Scientist: One aspartate stands out on our target, the nitrite reductase small subunit NirD from an unclassified Endozoicomonas. It lies on a strand, with both an arginine and a glutamate of our 80-residue minibinder close by.

The target sequence is: MKWNTVCSLHDILPGTGVCAQLKTAHVAIFRPEKNDQLFALSNIDPLSGSSVMSRGLIGDKNGEFYLASPLLKQRYLLASGQCLDNDDLKLTTFEVRVQGDKVQIKL

The starting design is: DVKIKKEFIEKNGFISFVREGKDIYAKSPLLGKPIKITEKESEKIFDKVVEKVYKKGFKSFEELFDSLIKELIKEVKKLQ

Computed backbone of the complex, before any changes:
């Protein structure tokens, strides 16, 4: 596994996410606030199989950021991928970091 | 080989619900200013909008995403 540069931090507006299409995965990267805190999760919606999660919405529940799926009413914690609405569902998460202004994913 | 897709950045805007202190705010370029919202209100608005957009139907994921944003903005504005 190694760090892959996928974009600049400035490519991700605060409050939004983008999809990084790597050879082995589609990775949604979310930037909830105007800082360097990022979260990386599978872009594949586990219920539909569609690569759409970067189009989902960021929300907050009990001080924890979540991702609301754009196709189905499921909410996934950004930090863990755990579904708030179904204990049996979980999104794969990826290690993500900012080095300089480069966003990197470990795969 | 890495490709970045910024689909909603290149489309008709976005909306997020983020905590600042003890309060949650709906934030979007389409709102002019952040609008204070409770967790319960955000959950009700999301459920209402999803139900409405799916009941109306859509011909593509892009139409669905655009409709969700437009309807969310409408509902959030009612909280003022």
């Amino acid at each position: 596994m190694k760090w892959n540069t996928v974009c600049s931090l400035h490519d991700i507006l605060p409050g939004t996410g983008v999809c990084a299409q790597l050879k082995t995965a589609h990775v949604a990267i979310f930037r909830p606030e105007k800082n360097d805190q990022l979260f990386a999760l599978s872009n594949i919606d586990p219920l539909s199989g569609s690569s759409v999660m970067s189009r989902g919405l960021i929300g907050d529940k009990n001080g924890e950021f979540y991702l609301a799926s754009p196709l189905l009413k499921q909410r996934y914690l950004l930090a863990s991928g755990q579904c708030l609405d179904n204990d049996d569902l979980k999104l794969t998460t990826f290690e993500v970091r900012v080095q300089g202004d480069k966003v990197q994913i470990k795969l | 080989d890495v490709k970045i897709k910024k689909e909603f950045i290149e489309k008709n805007g976005f909306i997020s619900f983020v905590r600042e202190g003890k309060d949650i705010y709906a934030k979007s370029p389409l709102l002019g200013k952040p609008i204070k919202i409770t967790e319960k209100e955000s959950e009700k608005i999301f459920d209402k909008v999803v139900e409405k957009v799916y009941k109306k139907g859509f011909k593509s994921f892009e139409e669905l995403f655009d409709s969700l944003i437009k309807e969310l903005i409408k509902e959030v504005k009612k909280l003022q």

How does the binder sit?

Colleague: Its first two strands make backbone hydrogen bonds with the target's C19, Q21, I58 and D60, the aspartate you mean. Its helices cover a neighboring surface that includes the target's R55, K61 and L71. All the structures and outcomes here come from a computer model, so they are plausible but untested.

Scientist: Each round tests a replacement in the working design, the best so far. We begin with E39N, in the binder's second helix.

Colleague: It is expected to reduce affinity sharply. E39 lies against the target's K61 and hydrogen-bonds to the backbone of N62, despite the like charge of D60 nearby. With the shorter, neutral asparagine, the model cannot place the binder reliably, so there are no new contacts to interpret.

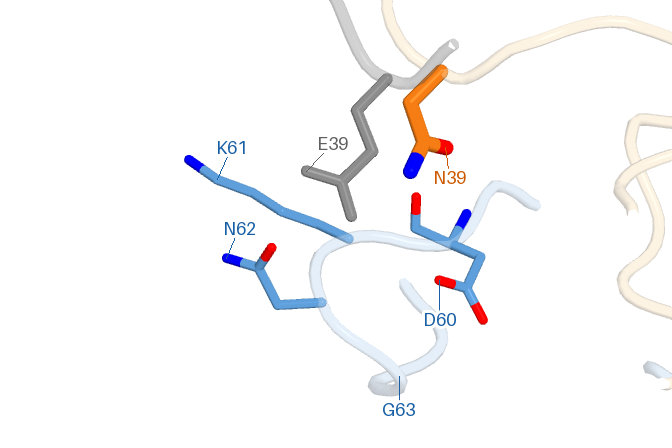
E39N near the target's D60, K61 and N62, with the old side chain gray, the new one orange and target residues blue. Only one of the repeated predictions is pictured each time, with dashes for its possible hydrogen bonds; the description keeps to bonds found in a majority of the models.

Scientist: What about K5E, in the first strand?

Colleague: Predicted affinity hardly moves, and K5 stays. Both residues make the backbone hydrogen bond to the target's C19. Glutamate gives up packing on Q21 and gains a salt bridge to R55, perhaps an even trade.

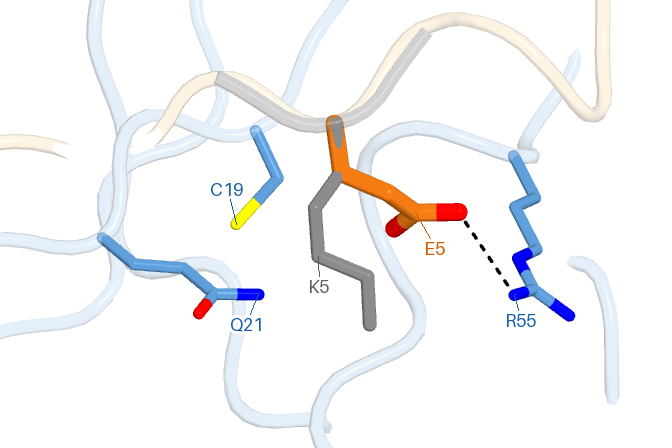
K5E with the target's C19, Q21 and R55.

Scientist: And F8N, in the first helix?

Colleague: The calculation is indifferent, so we keep F8. Its ring rests on the target's R55, while asparagine finds no lasting partner. That ring contact seems to contribute little.

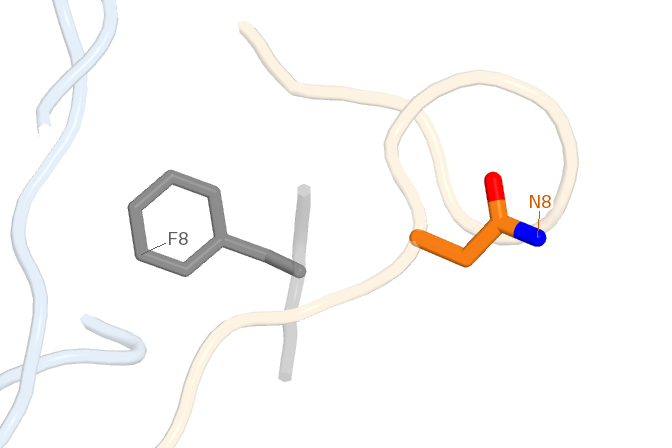
F8N, with the old binder laid onto the new pose and no target residue close enough to draw.

Scientist: How does R19A fare, in the second strand?

Colleague: It is strongly disfavored by the calculation. R19 forms a salt bridge with the target's D60 and packs against it and G63. Alanine only grazes E33, D60 and F65. Losing both reach and positive charge probably leaves that aspartate poorly partnered.

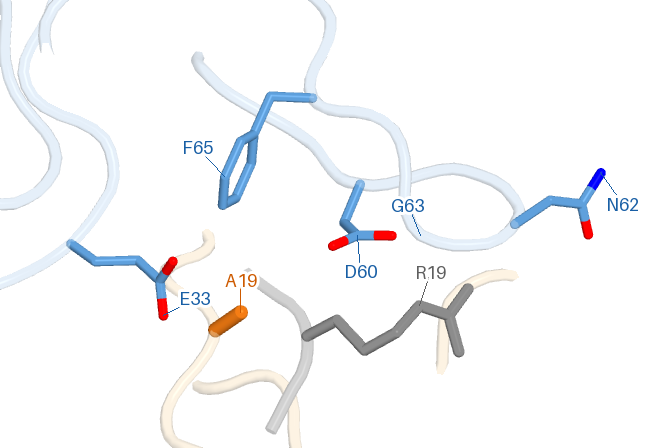
R19A with the target's E33, D60, G63 and F65.

Scientist: Back in the second helix, what does E39Q do?

Colleague: It is expected to reduce affinity, though less than asparagine. Glutamine preserves the packing on the target's K61 and the hydrogen bond to N62, and removes the like charge beside D60. Since it still does worse, I infer that the negative charge is useful, perhaps by attracting K61.

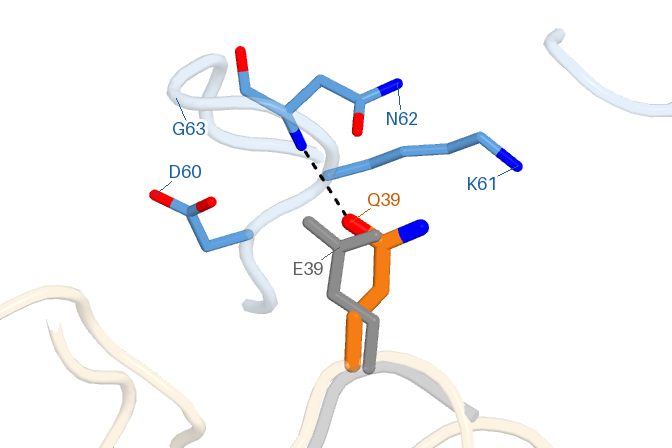
E39Q with the target's D60, K61 and N62.

Scientist: Next is I24L, in the third strand.

Colleague: This one is expected to enhance affinity, and it enters the working design. Isoleucine only brushes the target's D60, whereas leucine packs against it, though the binder's R19 loses touch with G63. Moving the branch farther from the backbone may give a closer fit.

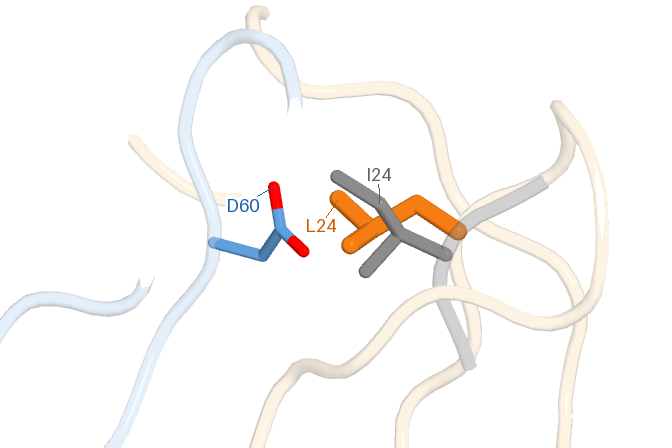
I24L beside the target's D60.

Scientist: Does E62D, in the third helix, make a difference?

Colleague: Essentially none in the calculation, and E62 remains. Both acids form a salt bridge with the target's R55, so that pairing apparently tolerates a shorter side chain.

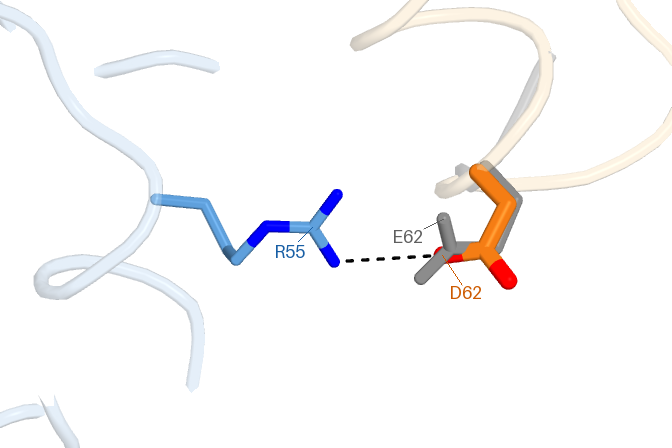
E62D with the target's R55.

Scientist: What happens with K5I, in the first strand?

Colleague: The calculation favors it, and it is carried forward. By now K5 offers only its backbone hydrogen bond to the target's C19. Isoleucine keeps that bond and restores packing on Q21. Side chains branched near the backbone suit strands, so it may also steady the pairing.

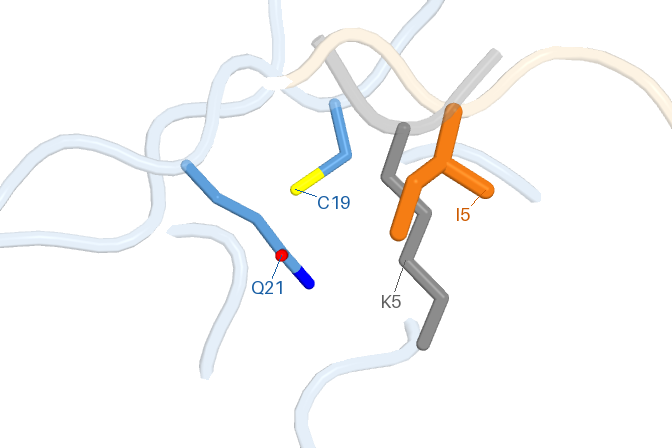
K5I with the target's C19 and Q21.

Scientist: And reversing a charge with E39R?

Colleague: A large drop in affinity is predicted. The model finds no dependable arrangement of the complex to replace the one where E39 meets the target's K61 and N62. Arginine might look like a partner for D60, but it would also bring a positive charge next to K61, which could be the trouble.

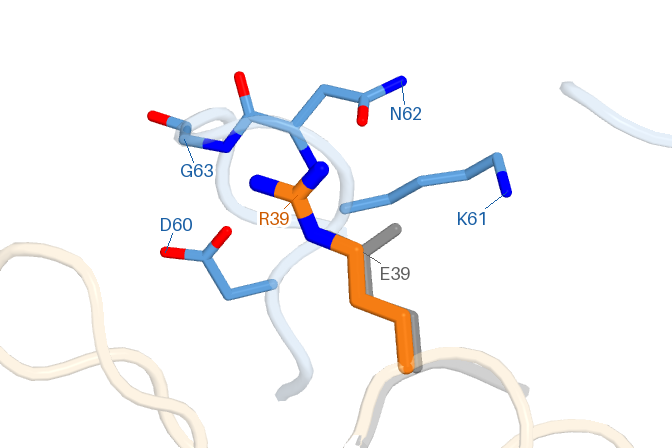
E39R laid onto the earlier design's pose, near the target's D60, K61 and N62.

Scientist: Then comes V18L, in the second strand.

Colleague: V18L is favored by the calculation and joins I24L and K5I in the working design. Valine only skims the target's P32, I58, D60 and F65, while the longer leucine settles against G59 and F65, plausibly filling spare room. Neighbors shift too: the binder's F17 gains packing on L57, while its I15 and S16 lose contact with L57 and I58 respectively.

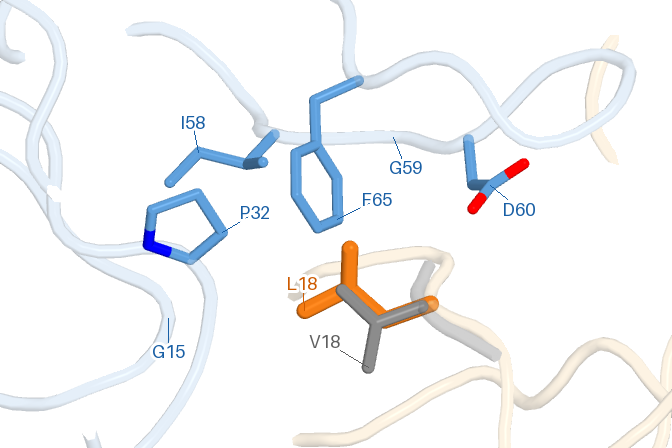
V18L with the target's P32, I58, G59, D60 and F65.

Scientist: What does L64R do in the third helix?

Colleague: It is expected to leave affinity about level, so L64 stays. Both side chains lie against the target's L71, and arginine adds a hydrogen bond to its backbone. However, the binder's Y54 loses its own bond to that backbone, and its D47 loses a salt bridge to K73. The gains and losses may cancel.

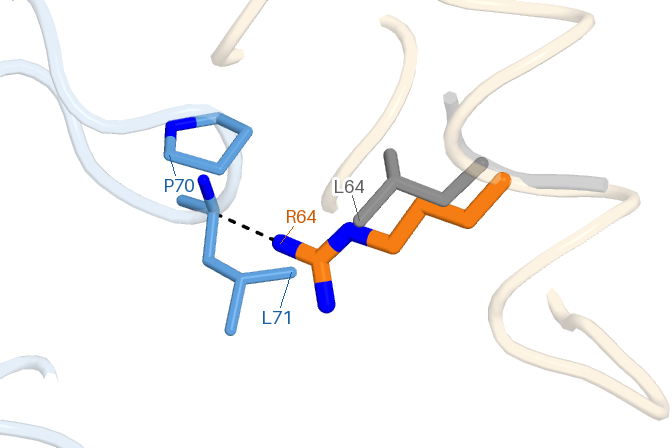
L64R with the target's P70 and L71.

Scientist: How about a larger ring in the second strand, F17W?

Colleague: The calculation has no real preference, and we retain F17. Tryptophan keeps the packing on the target's L57 and the backbone hydrogen bonds to I58 and D60. It also reaches G59, but the binder's L18 loses that same contact, so the extra bulk seems mainly to redistribute the packing.

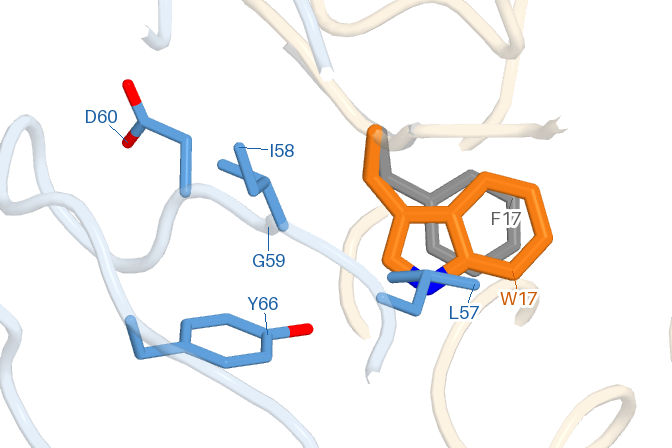
F17W with the target's L57, I58, G59 and D60.

Scientist: And K3T, in the first strand?

Colleague: No appreciable change in affinity is expected, so K3 remains. Either residue hydrogen-bonds to the target's Q21 backbone to backbone, an interaction that needs no particular side chain.

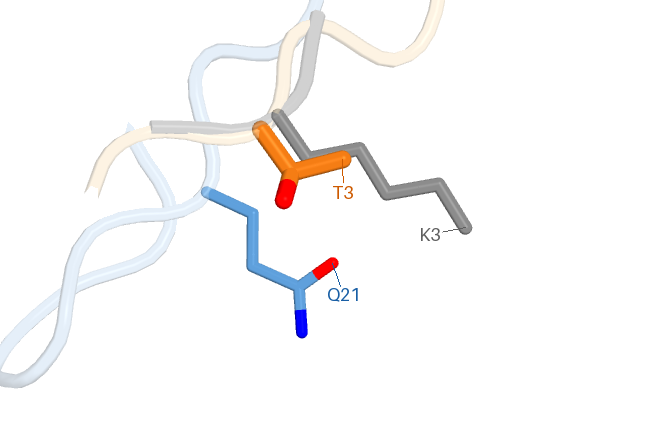
K3T beside the target's Q21.

Scientist: What about I9N, in the first helix?

Colleague: It comes out about even in the calculation and is set aside. I9 packs on the target's T16, while asparagine just grazes L13. Among other shifts, the binder's F8 takes over contact with T16 and its E7 forms a salt bridge to R55, which may compensate.

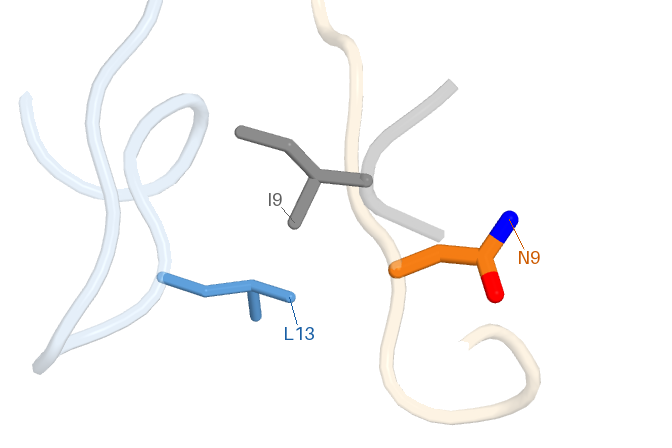
I9N near the target's L13, with the old binder laid onto the new pose.

Scientist: Suppose that position becomes aromatic, with I9F?

Colleague: Expected affinity is again much the same, and I9 stays. Phenylalanine holds on to the target's T16 and extends to R55. With both a small polar residue and a large ring tolerated, this position looks permissive.

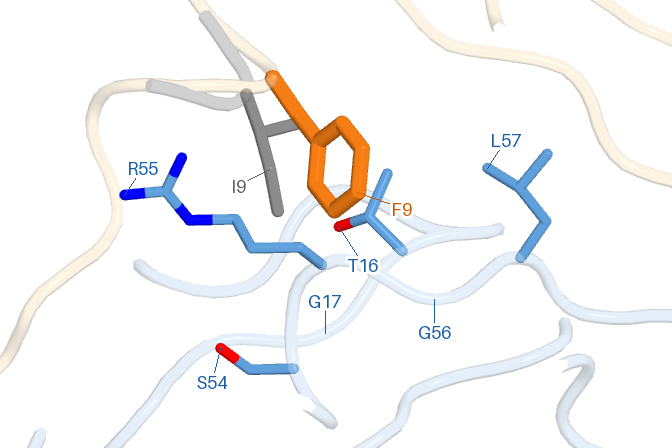
I9F with the target's T16, R55 and nearby residues.

Scientist: In the third strand, how does L24E do?

Colleague: The calculation disfavors it heavily. At this stage leucine only lightly touches the target's D60, as does glutamate, so direct packing does not explain it. An acid beside D60 may be repelled or may disturb the binder's fold. Elsewhere, the binder's E39 loses its hydrogen bond to N62, and its F17 comes off L57.

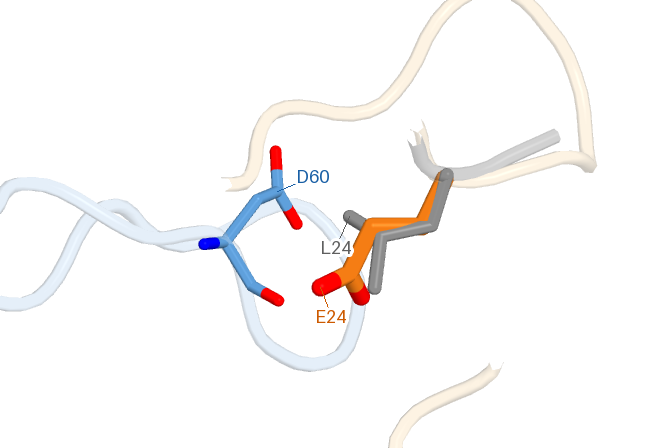
L24E beside the target's D60.

Scientist: What of E39W, in the second helix?

Colleague: Tryptophan is expected to reduce affinity, so E39 stays. In the working design, the glutamate has a salt bridge to the target's K61 as well as its hydrogen bond to N62. The ring spreads over K61, Y66 and R75 but makes neither bond, and the binder's E43 also loses its salt bridge to K61. Broader packing apparently cannot replace those polar interactions.

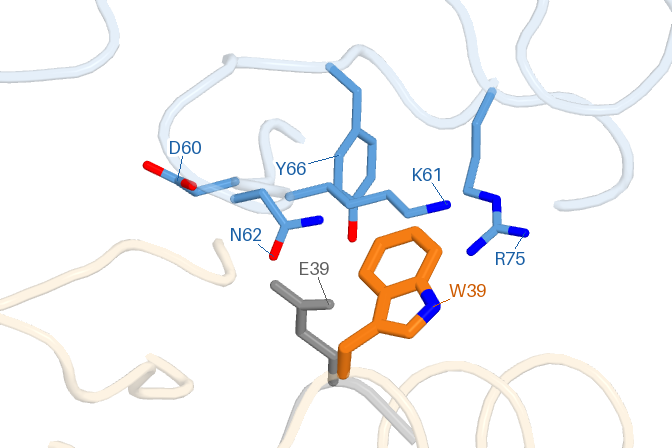
E39W with the target's K61, N62, Y66 and R75.

Scientist: And F8I, in the first helix?

Colleague: It is neither favored nor disfavored, and F8 is kept. Like asparagine, isoleucine gives up the packing on the target's R55 without a steady substitute, again suggesting that the ring is dispensable.

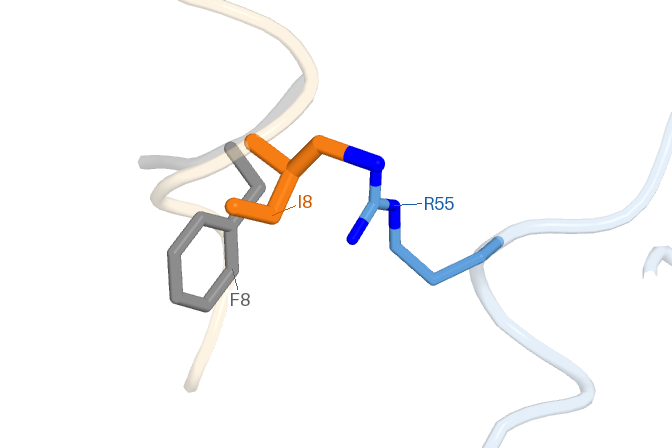
F8I near the target's R55.

Scientist: Which design is best overall?

Colleague: The one carrying I24L, K5I and V18L. The calculation favors it by a wide margin over the start and models its interface with confidence.

Its sequence is: DVKIIKEFIEKNGFISFLREGKDLYAKSPLLGKPIKITEKESEKIFDKVVEKVYKKGFKSFEELFDSLIKELIKEVKKLQ

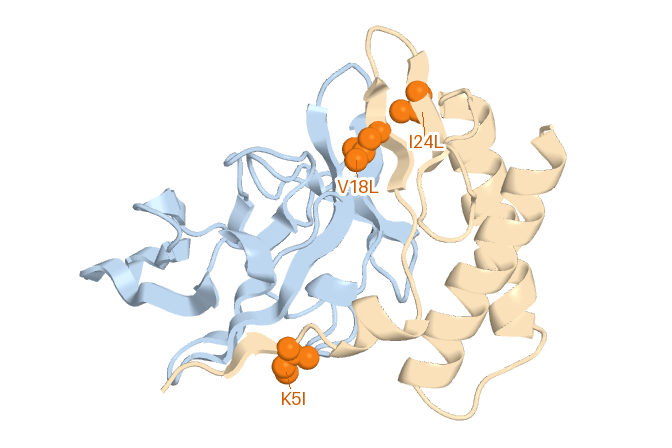
The final complex, with the target pale blue, the binder pale orange and the side chains that differ from the start as orange spheres.

Scientist: So what does this target want from a binder?

Colleague: The predictions favor backbone pairing from binder positions 3, 5 and 17, supported by well-fitting aliphatic side chains: isoleucine at 5 against the target's Q21, leucine at 18 against G59 and F65, and leucine at 24 near D60. They also favor arginine at 19 for the target's D60, and glutamate at 39 for K61 and the N62 backbone.

Along the helices, either acid at binder position 62 suits the target's R55. The binder's F46, F61 and F65 cover a largely nonpolar patch including V52, L57 and L71, while its E43 and D47 pair with basic residues, though none of these five is tested by replacement. Positions 3, 8, 9, 17 and 64 tolerate the alternatives tried, and added contacts there bring no predicted gain.

What the predictions warn against is trimming binder position 19 to alanine, putting an acid at 24, or giving up the glutamate at 39, even though it sits close to the target's D60.